Mutating a minibinder against an Endozoicomonas ABM domain protein

The target is an ABM domain-containing protein from Endozoicomonas, and the sequence used may be just one domain of it.

Target sequence: MKELPAFCSIHPYFRVKPERMDSFSQLMTDFVERTQNEEGVIFYGFTCHGNEVLCREAYINAHALLHHLDNVADLLDEASKIAELTRLEIHGSEADITHLREPLAKWQPDFYTFKLGFIH

The site of interest is mostly helical and rich in acidic and polar side chains. It includes target residues D30, E33 and R34, the loop residues N37, E38 and E39, a stretch running from N61 to D74, and D96 and H99.

The binder is a helical miniprotein of 77 residues that starts as: SKKEIKRLKKRLKRLRKKLRKQKKKMRKAFKKVEATGGDDPADYAEFKAAGRAFNKTNIEEIKVRRQLEAAKRALAQ

Predicted structure:
């Protein structure tokens, strides 16, 4: 039996201060540009509902995800000044999640271990 | 100006060539880390250093690309 595809994803939910939506839109552009050439990123994109913003992002493993967080650390700091992180989800294998628990602890993420599924 | 645009294009080309080299170095270091599950401190340190080098060049490439776009817009006005 083939193993499940190994990747992990991170799902930050932001509530943006209404008066700072233009600034946050500029940050979203900066995030996308910074991330576009990363080794190991599979998918990266923002979706919005009013001033509520979700970034949908996936990485081939925990090390690629950690590299991304280092790559955008300054942008995350700027985002925290104009938006609240209302929820953070991490989805992945138990092995990947094990690597992520300590480094991401400060953001109090909810971890979801991969059980069933496929990627085509 | 046309001279500034030409200079920025040349610099952007050099930065992109450097990024390709740094991306290859990151990929190689990344595979070493994957082979040990991240448990070898030396392999992980090598990966982090390659990542930081890539990040610096990536930031500069974005900056120069934006400068080029702005210069093109200014010339077109």
């Amino acid at each position: 039996m083939k193993e499940l595809p190994a990747f992990c994803s991170i799902h930050p939910y932001f509530r943006v201060k209404p008066e700072r939506m233009d600034s946050f839109s500029q940050l979203m552009t900066d995030f996308v540009e910074r991330t576009q050439n990363e080794e190991g990123v599979i998918f990266y994109g923002f979706t919005c509902h009013g001033n509520e913003v979700l970034c949908r992002e996936a990485y081939i493993n925990a090390h690629a995800l950690l590299h991304h967080l280092d790559n955008v650390a300054d942008l995350l700091d700027e985002a925290s000044k104009i938006a609240e992180l209302t929820r953070l989800e991490i989805h992945g294998s138990e092995a990947d999640i094990t690597h992520l628990r300590e480094p991401l602890a400060k953001w109090q993420p909810d971890f979801y271990t991969f059980k069933l599924g496929f990627i085509h | 100006s046309k001279k500034e645009i030409k200079r920025l294009k040349k610099r952007l080309k050099r930065l992109r060539k450097k990024l390709r080299k740094q991306k290859k170095k990151m990929r190689k270091a990344f595979k070493k880390v994957e082979a040990t599950g991240g448990d070898d401190p030396a392999d992980y340190a090598e990966f982090k250093a390659a990542g930081r080098a890539f990040n610096k060049t990536n930031i500069e490439e974005i900056k120069v690309r934006r400068q080029l776009e702005a210069a093109k817009r200014a010339l077109a006005q």

Every structure and binding outcome here comes from computation, and nothing has been measured. Each trial mutates the baseline, meaning the best binder so far. The first baseline is the starting design, which cannot be placed reliably on the target, so its contacts are unknown.

Trial 1. Could you help me understand how I62N, in binder helix 2, affects recognition of the target?

Result: Predicted recognition suffers, and the baseline stays. A hydrophobic side chain becomes a polar amide, but there is no dependable structure to show why that matters.

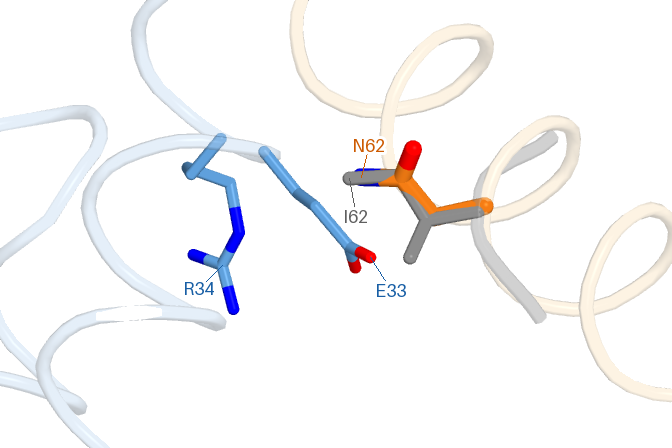
I62N with target E33 and R34, showing the old side chain in gray, the new one in orange and target residues in blue. Each close-up shows one of several predicted models, with close polar atoms joined by dashes; the text counts only contacts that most of the models share.

Trial 2. What do R27H in helix 1 and R66L in helix 2 do to binding?

Result: They weaken predicted binding and are dropped. Losing positive charge may reduce attraction to an acidic site, though neither mutation can be blamed alone.

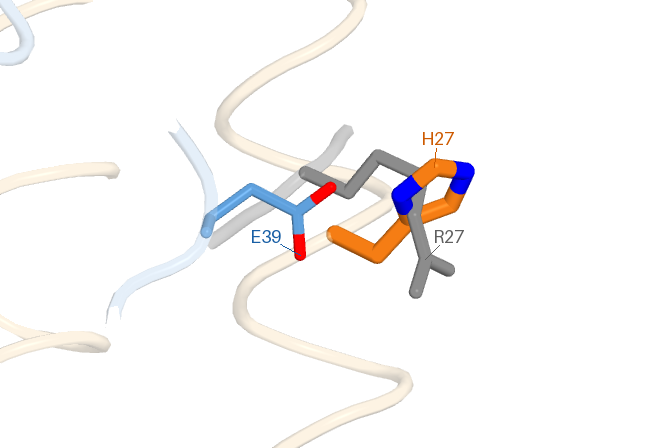
R27H with target E39.

Trial 3. Is R66E, a charge reversal in helix 2, worth making?

Result: Probably not; binding is predicted to fall, so R66 stays. As in the previous trial, a less positive binder may be a poorer match for this surface.

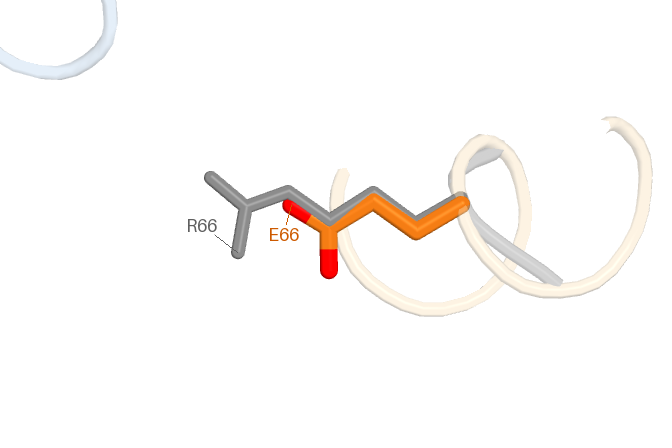
R66E, with the old binder laid onto the new pose and no target residue near enough to draw.

Trial 4. Would I regret ordering G51L, in helix 2?

Result: Probably; modelled binding gets worse, and G51 stays. Leucine may crowd a spot where glycine leaves room, but no reliable contacts confirm this.

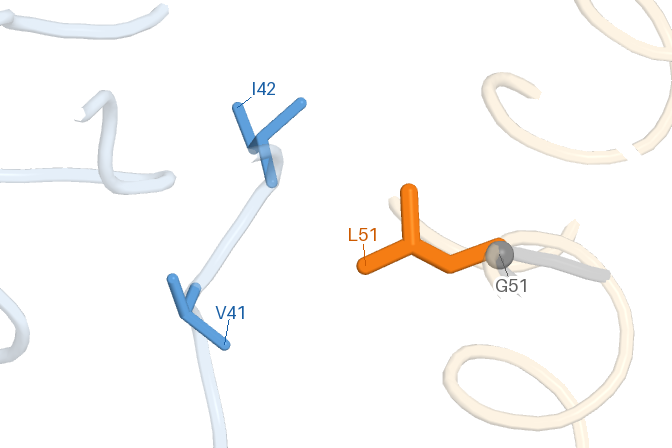
G51L with target V41 and I42, the old binder laid onto the new pose.

Trial 5. Suppose someone swaps in Y44F, in helix 2. Would that be an upgrade?

Result: No, the prediction is more of a wash, and the baseline stays. With the ring preserved, the tyrosine hydroxyl seems to matter little here.

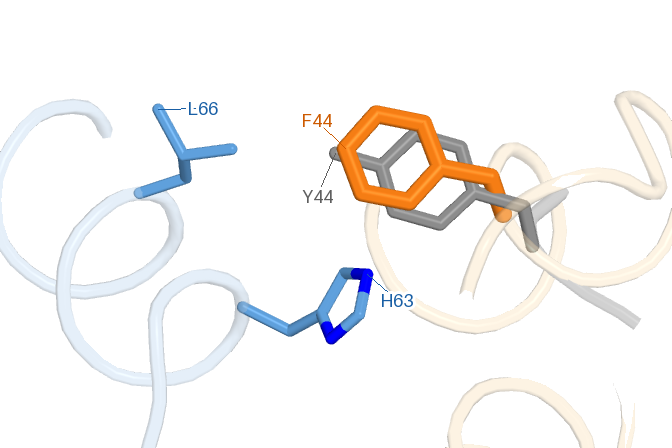
Y44F with target H63 and L66.

Trial 6. Which way does affinity move with K23H and E34F, both in helix 1?

Result: Predicted affinity moves downward, so neither is kept. Rings replace flexible charged side chains, but the binder's placement is too uncertain to explain the loss.

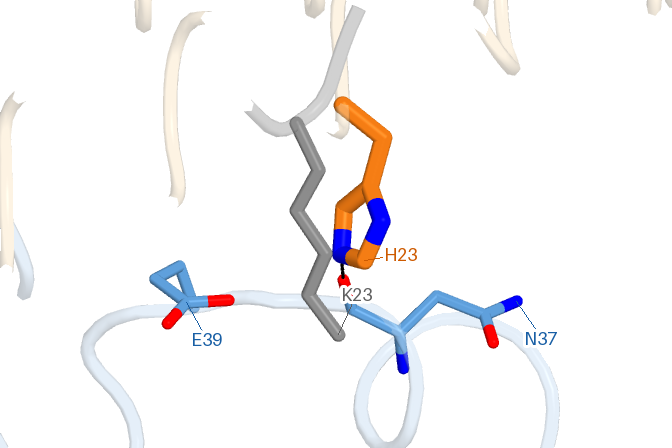
K23H with target N37 and E39.

Trial 7. Could you explain how K23L, on its own, affects recognition?

Result: Recognition is expected to suffer, and K23 stays. Both trials that remove this lysine fare worse, which suggests its charge is useful against an acidic target.

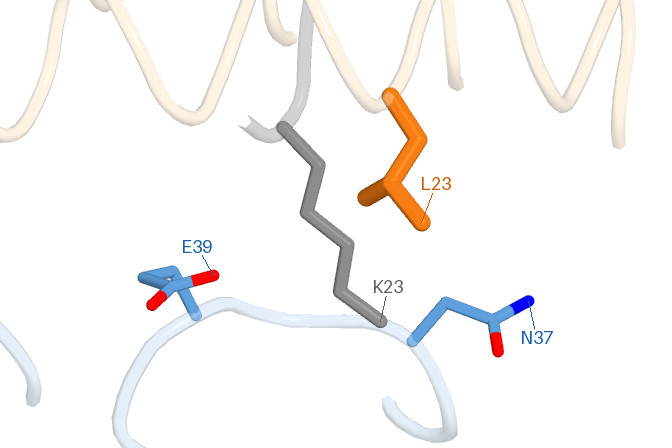
K23L with target N37 and E39.

Trial 8. What does M26Q, in helix 1, do to binding?

Result: Nothing notable; computed binding holds steady, and M26 stays. Glutamine is a polar residue of similar length, and neither version settles convincingly on the target.

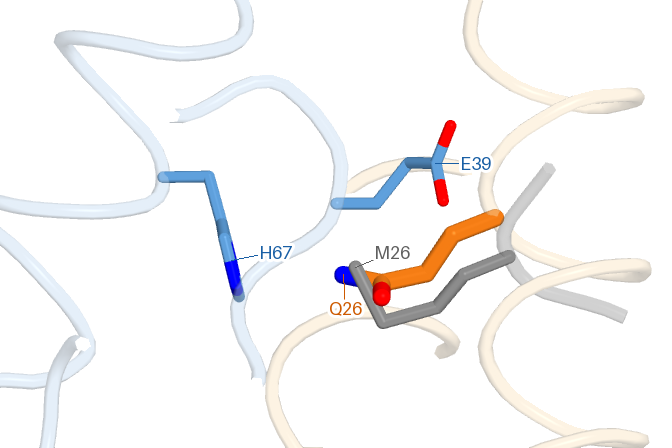
M26Q with target E39 and H67.

Trial 9. Are Y44I and R65F, both in helix 2, worth making together?

Result: Probably not; a fall in binding is predicted, and both are dropped. The binder loses a ring at one position and a charge at the other, and their effects cannot be separated.

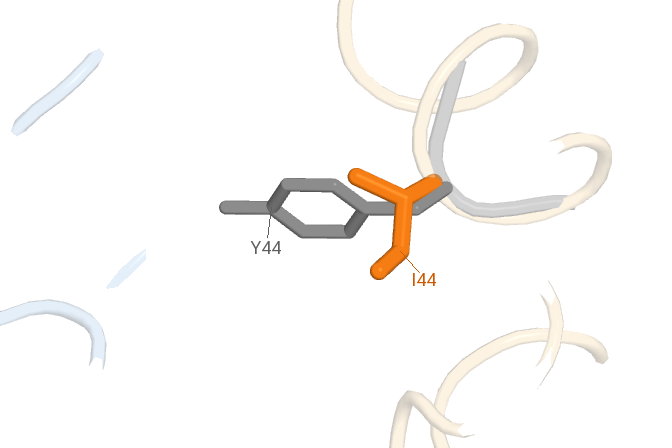
Y44I, with the old binder laid onto the new pose and no target residue near enough to draw.

Trial 10. Is I62A, in helix 2, something I would regret ordering?

Result: Probably; predicted binding gets worse, and I62 stays. Alanine suits helices well, yet it loses ground as asparagine does, so isoleucine's hydrophobic bulk may be what counts.

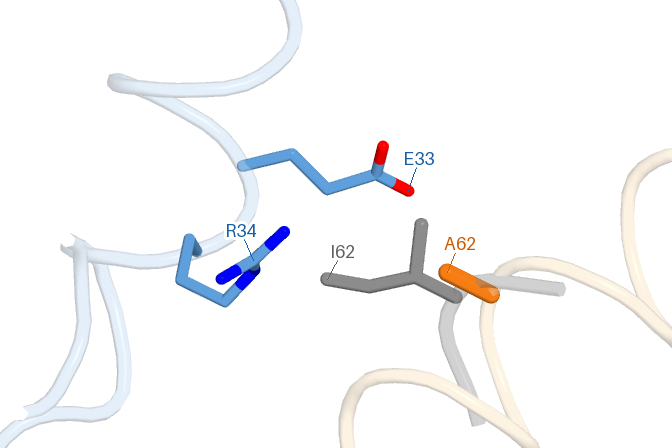
I62A with target E33 and R34.

Trial 11. Suppose someone makes N55F, replacing a helix 2 asparagine whose contacts are unknown. Would that be an upgrade?

Result: Yes, a large predicted upgrade, and N55F enters the baseline. The binder now takes a well-defined position, with F55 resting against target H67 and N71. The broad ring probably reaches this target helix and supplies a packing surface that the short asparagine cannot. Even polar residues such as histidine and asparagine have flat faces that a ring can cover.

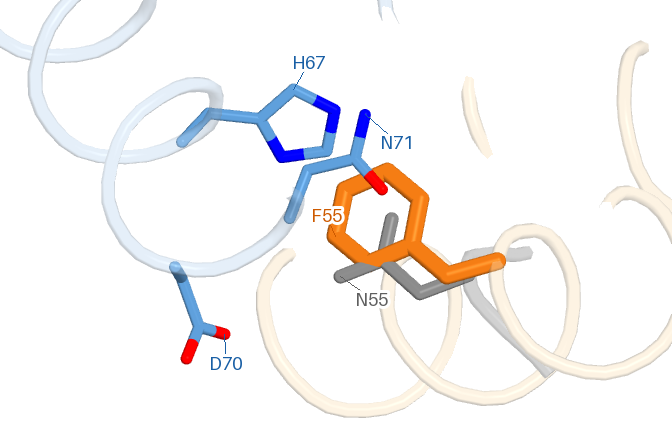
N55F with target H67, D70 and N71.

Trial 12. Binder V33, in helix 1, touches target H63, while F55 lies against target H67 and N71. Which way does affinity move with V33K and F55L?

Result: Sharply downward in the prediction, and the baseline stays. The binder loses its defined placement. Leucine may be unable to stand in for the ring, or lysine may disturb the packing at target H63, and this trial cannot tell which.

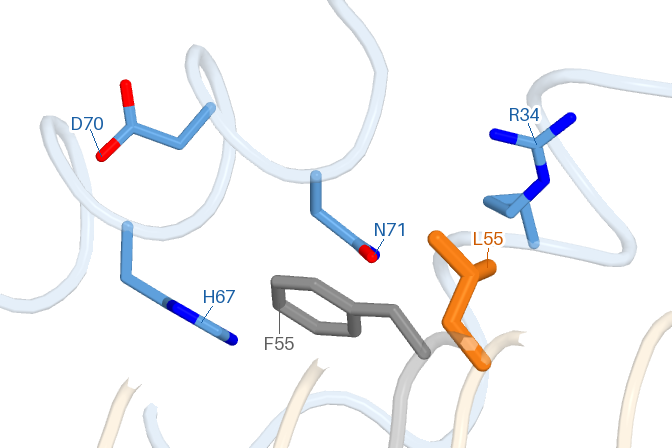
F55L with target R34, H67, D70 and N71.

Trial 13. In helix 2, binder R52 forms a salt bridge with target D70, a turn away from where F55 meets target H67 and N71. How do R52Y and F55L affect recognition?

Result: Predicted recognition suffers badly, and both are dropped. Again the binder has no reliable position. F55L is common to both collapses, which casts suspicion on leucine, but it is never tested alone, and R52Y also removes the charge needed for the salt bridge.

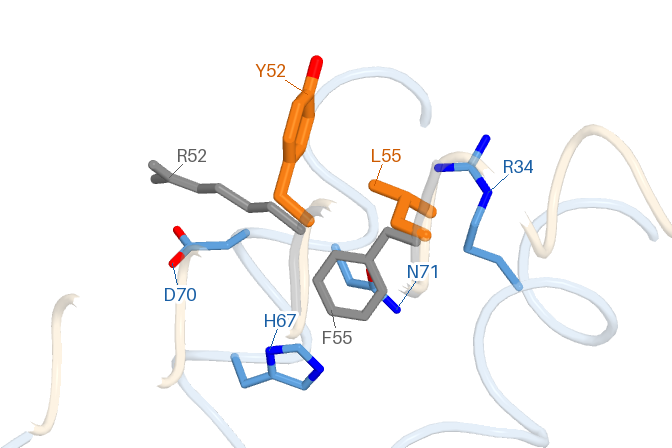
F55L and R52Y with target R34, H67, D70 and N71.

Trial 14. Binder N58, in helix 2, only grazes target E33, R34 and N37. What does N58E do to binding?

Result: It greatly weakens modelled binding, so N58 stays. The arrangement of the complex becomes uncertain. A plausible cause is that the longer, negative glutamate is repelled by target E33. A residue that makes little contact can still sit where substitution is costly.

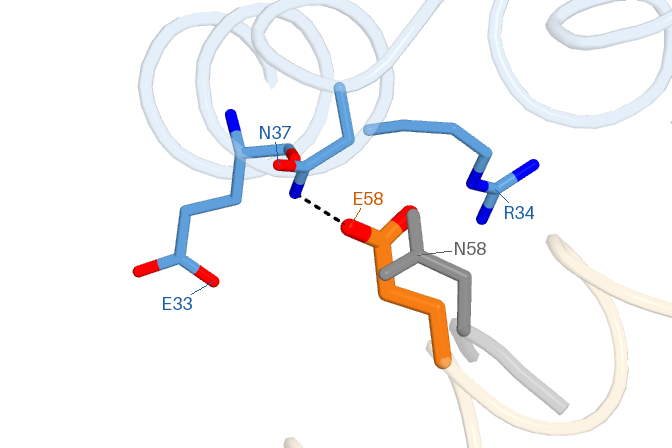
N58E with target E33, R34 and N37.

Trial 15. Binder F30, in helix 1, sits against target E39, I60 and A64. Is F30I worth making?

Result: Probably, yes. A large gain in binding is predicted, and F30I joins N55F in the baseline. I30 touches only target A64, but its neighbours pick up contacts: binder K23 now meets target N37 and E39, and binder M26 meets target E39. Meanwhile, binder Y44 leaves target H63, binder R52 loses its salt bridge to target D70, and binder F55 leaves target H67. The smaller side chain may let helix 1 settle against the target loop, in a fit that outweighs those losses.

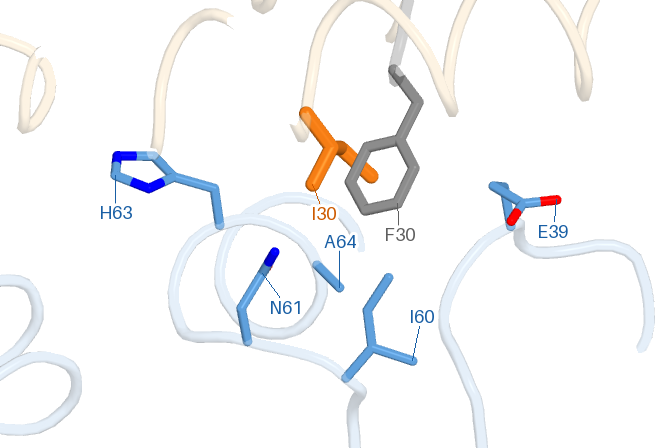
F30I with target E39, I60, N61, H63 and A64.

Trial 16. Binder V33 still touches target H63, and F55 now leans only on target N71. Would I regret ordering V33L with F55R?

Result: No, the pair improves predicted binding, and both enter the baseline. L33 keeps the contact with target H63. R55 lies along target N71, hydrogen-bonds to its backbone and forms a salt bridge with target D74, although it also comes near the positive target R34. Binder E34 loses its packing against target H63 and its hydrogen bonds to the backbone of target A62 and H63. Arginine plausibly preserves phenylalanine's reach while adding polar interactions, but leucine may share the credit.

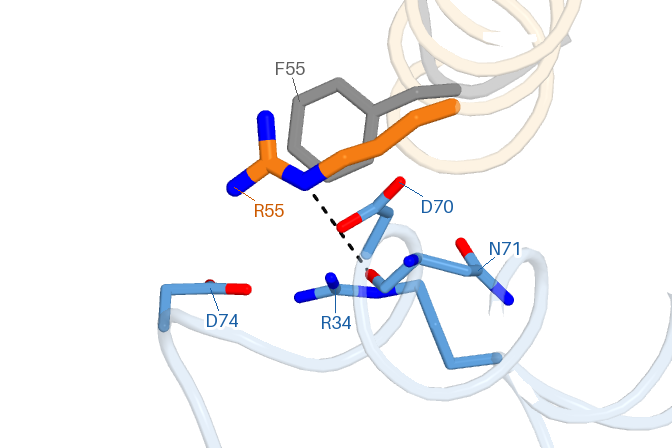
F55R with target R34, D70, N71 and D74.

Trial 17. Binder M26 lies against target E39 and H67, while R55 engages target N71 and D74 close to target R34. Suppose someone swaps in M26F and R55Y. Would that be an upgrade?

Result: No, a large predicted downgrade, and the baseline stays. F26 touches the same residues as methionine. Y55 still meets target N71, but without the backbone hydrogen bond or the salt bridge to target D74. Elsewhere, binder L19 and K23 gain contacts with target N37, and binder I30 loses target A64. Binder E34 trades packing for a hydrogen bond at target N61 and moves away from target D96. Losing arginine's interactions may hurt, but phenylalanine serves well at 55 in earlier baselines, so the rigid ring at 26 may also be responsible by shifting helix 1.

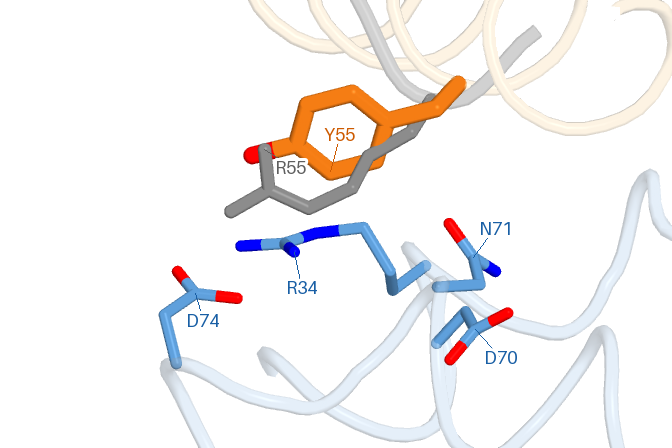
R55Y with target R34, D70, N71 and D74.

The best design overall comes from trial 16. It carries F30I, V33L and N55R relative to the start, is predicted to bind far better, and has a confidently modelled interface.

Final sequence: SKKEIKRLKKRLKRLRKKLRKQKKKMRKAIKKLEATGGDDPADYAEFKAAGRAFRKTNIEEIKVRRQLEAAKRALAQ

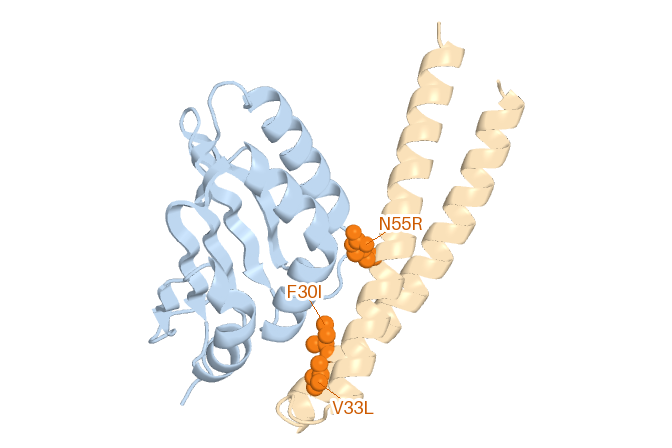
The whole final complex, with the target pale blue, the binder pale orange and side chains that differ from the start as orange spheres.

What does this target want from a binder? The predictions favor hydrophobic packing around target H63, A64 and H67, bordered by positive side chains that pair with the target's acids. Binder position 55 appears to need enough reach to meet target N71. Phenylalanine gives a large predicted gain there on its own, and arginine, introduced alongside L33, also reaches target D74. At binder position 30, isoleucine is strongly favored over the bulkier phenylalanine.

In the final model, binder M26, I30, L33, F47 and F54 cover that central patch, while binder I59 and I62 rest against target R34, with I62 also touching target E33. Salt bridges join binder R27 to target E39, binder K48 to target D70, binder R65 to target E33, and binder R66 to target D30 and E33. Binder K23 touches target N37, and the neutral amide of binder N58 hydrogen-bonds to target N37 and the backbone of target R34.

On the binder, the predictions argue against glutamate at 58 and, from trials made before it has a settled position, against glutamate at 66, leucine at 23 or 51, and alanine or asparagine at 62. Lysine at 33, phenylalanine at 26, and leucine or tyrosine at 55 also call for caution, though each is seen only alongside another mutation.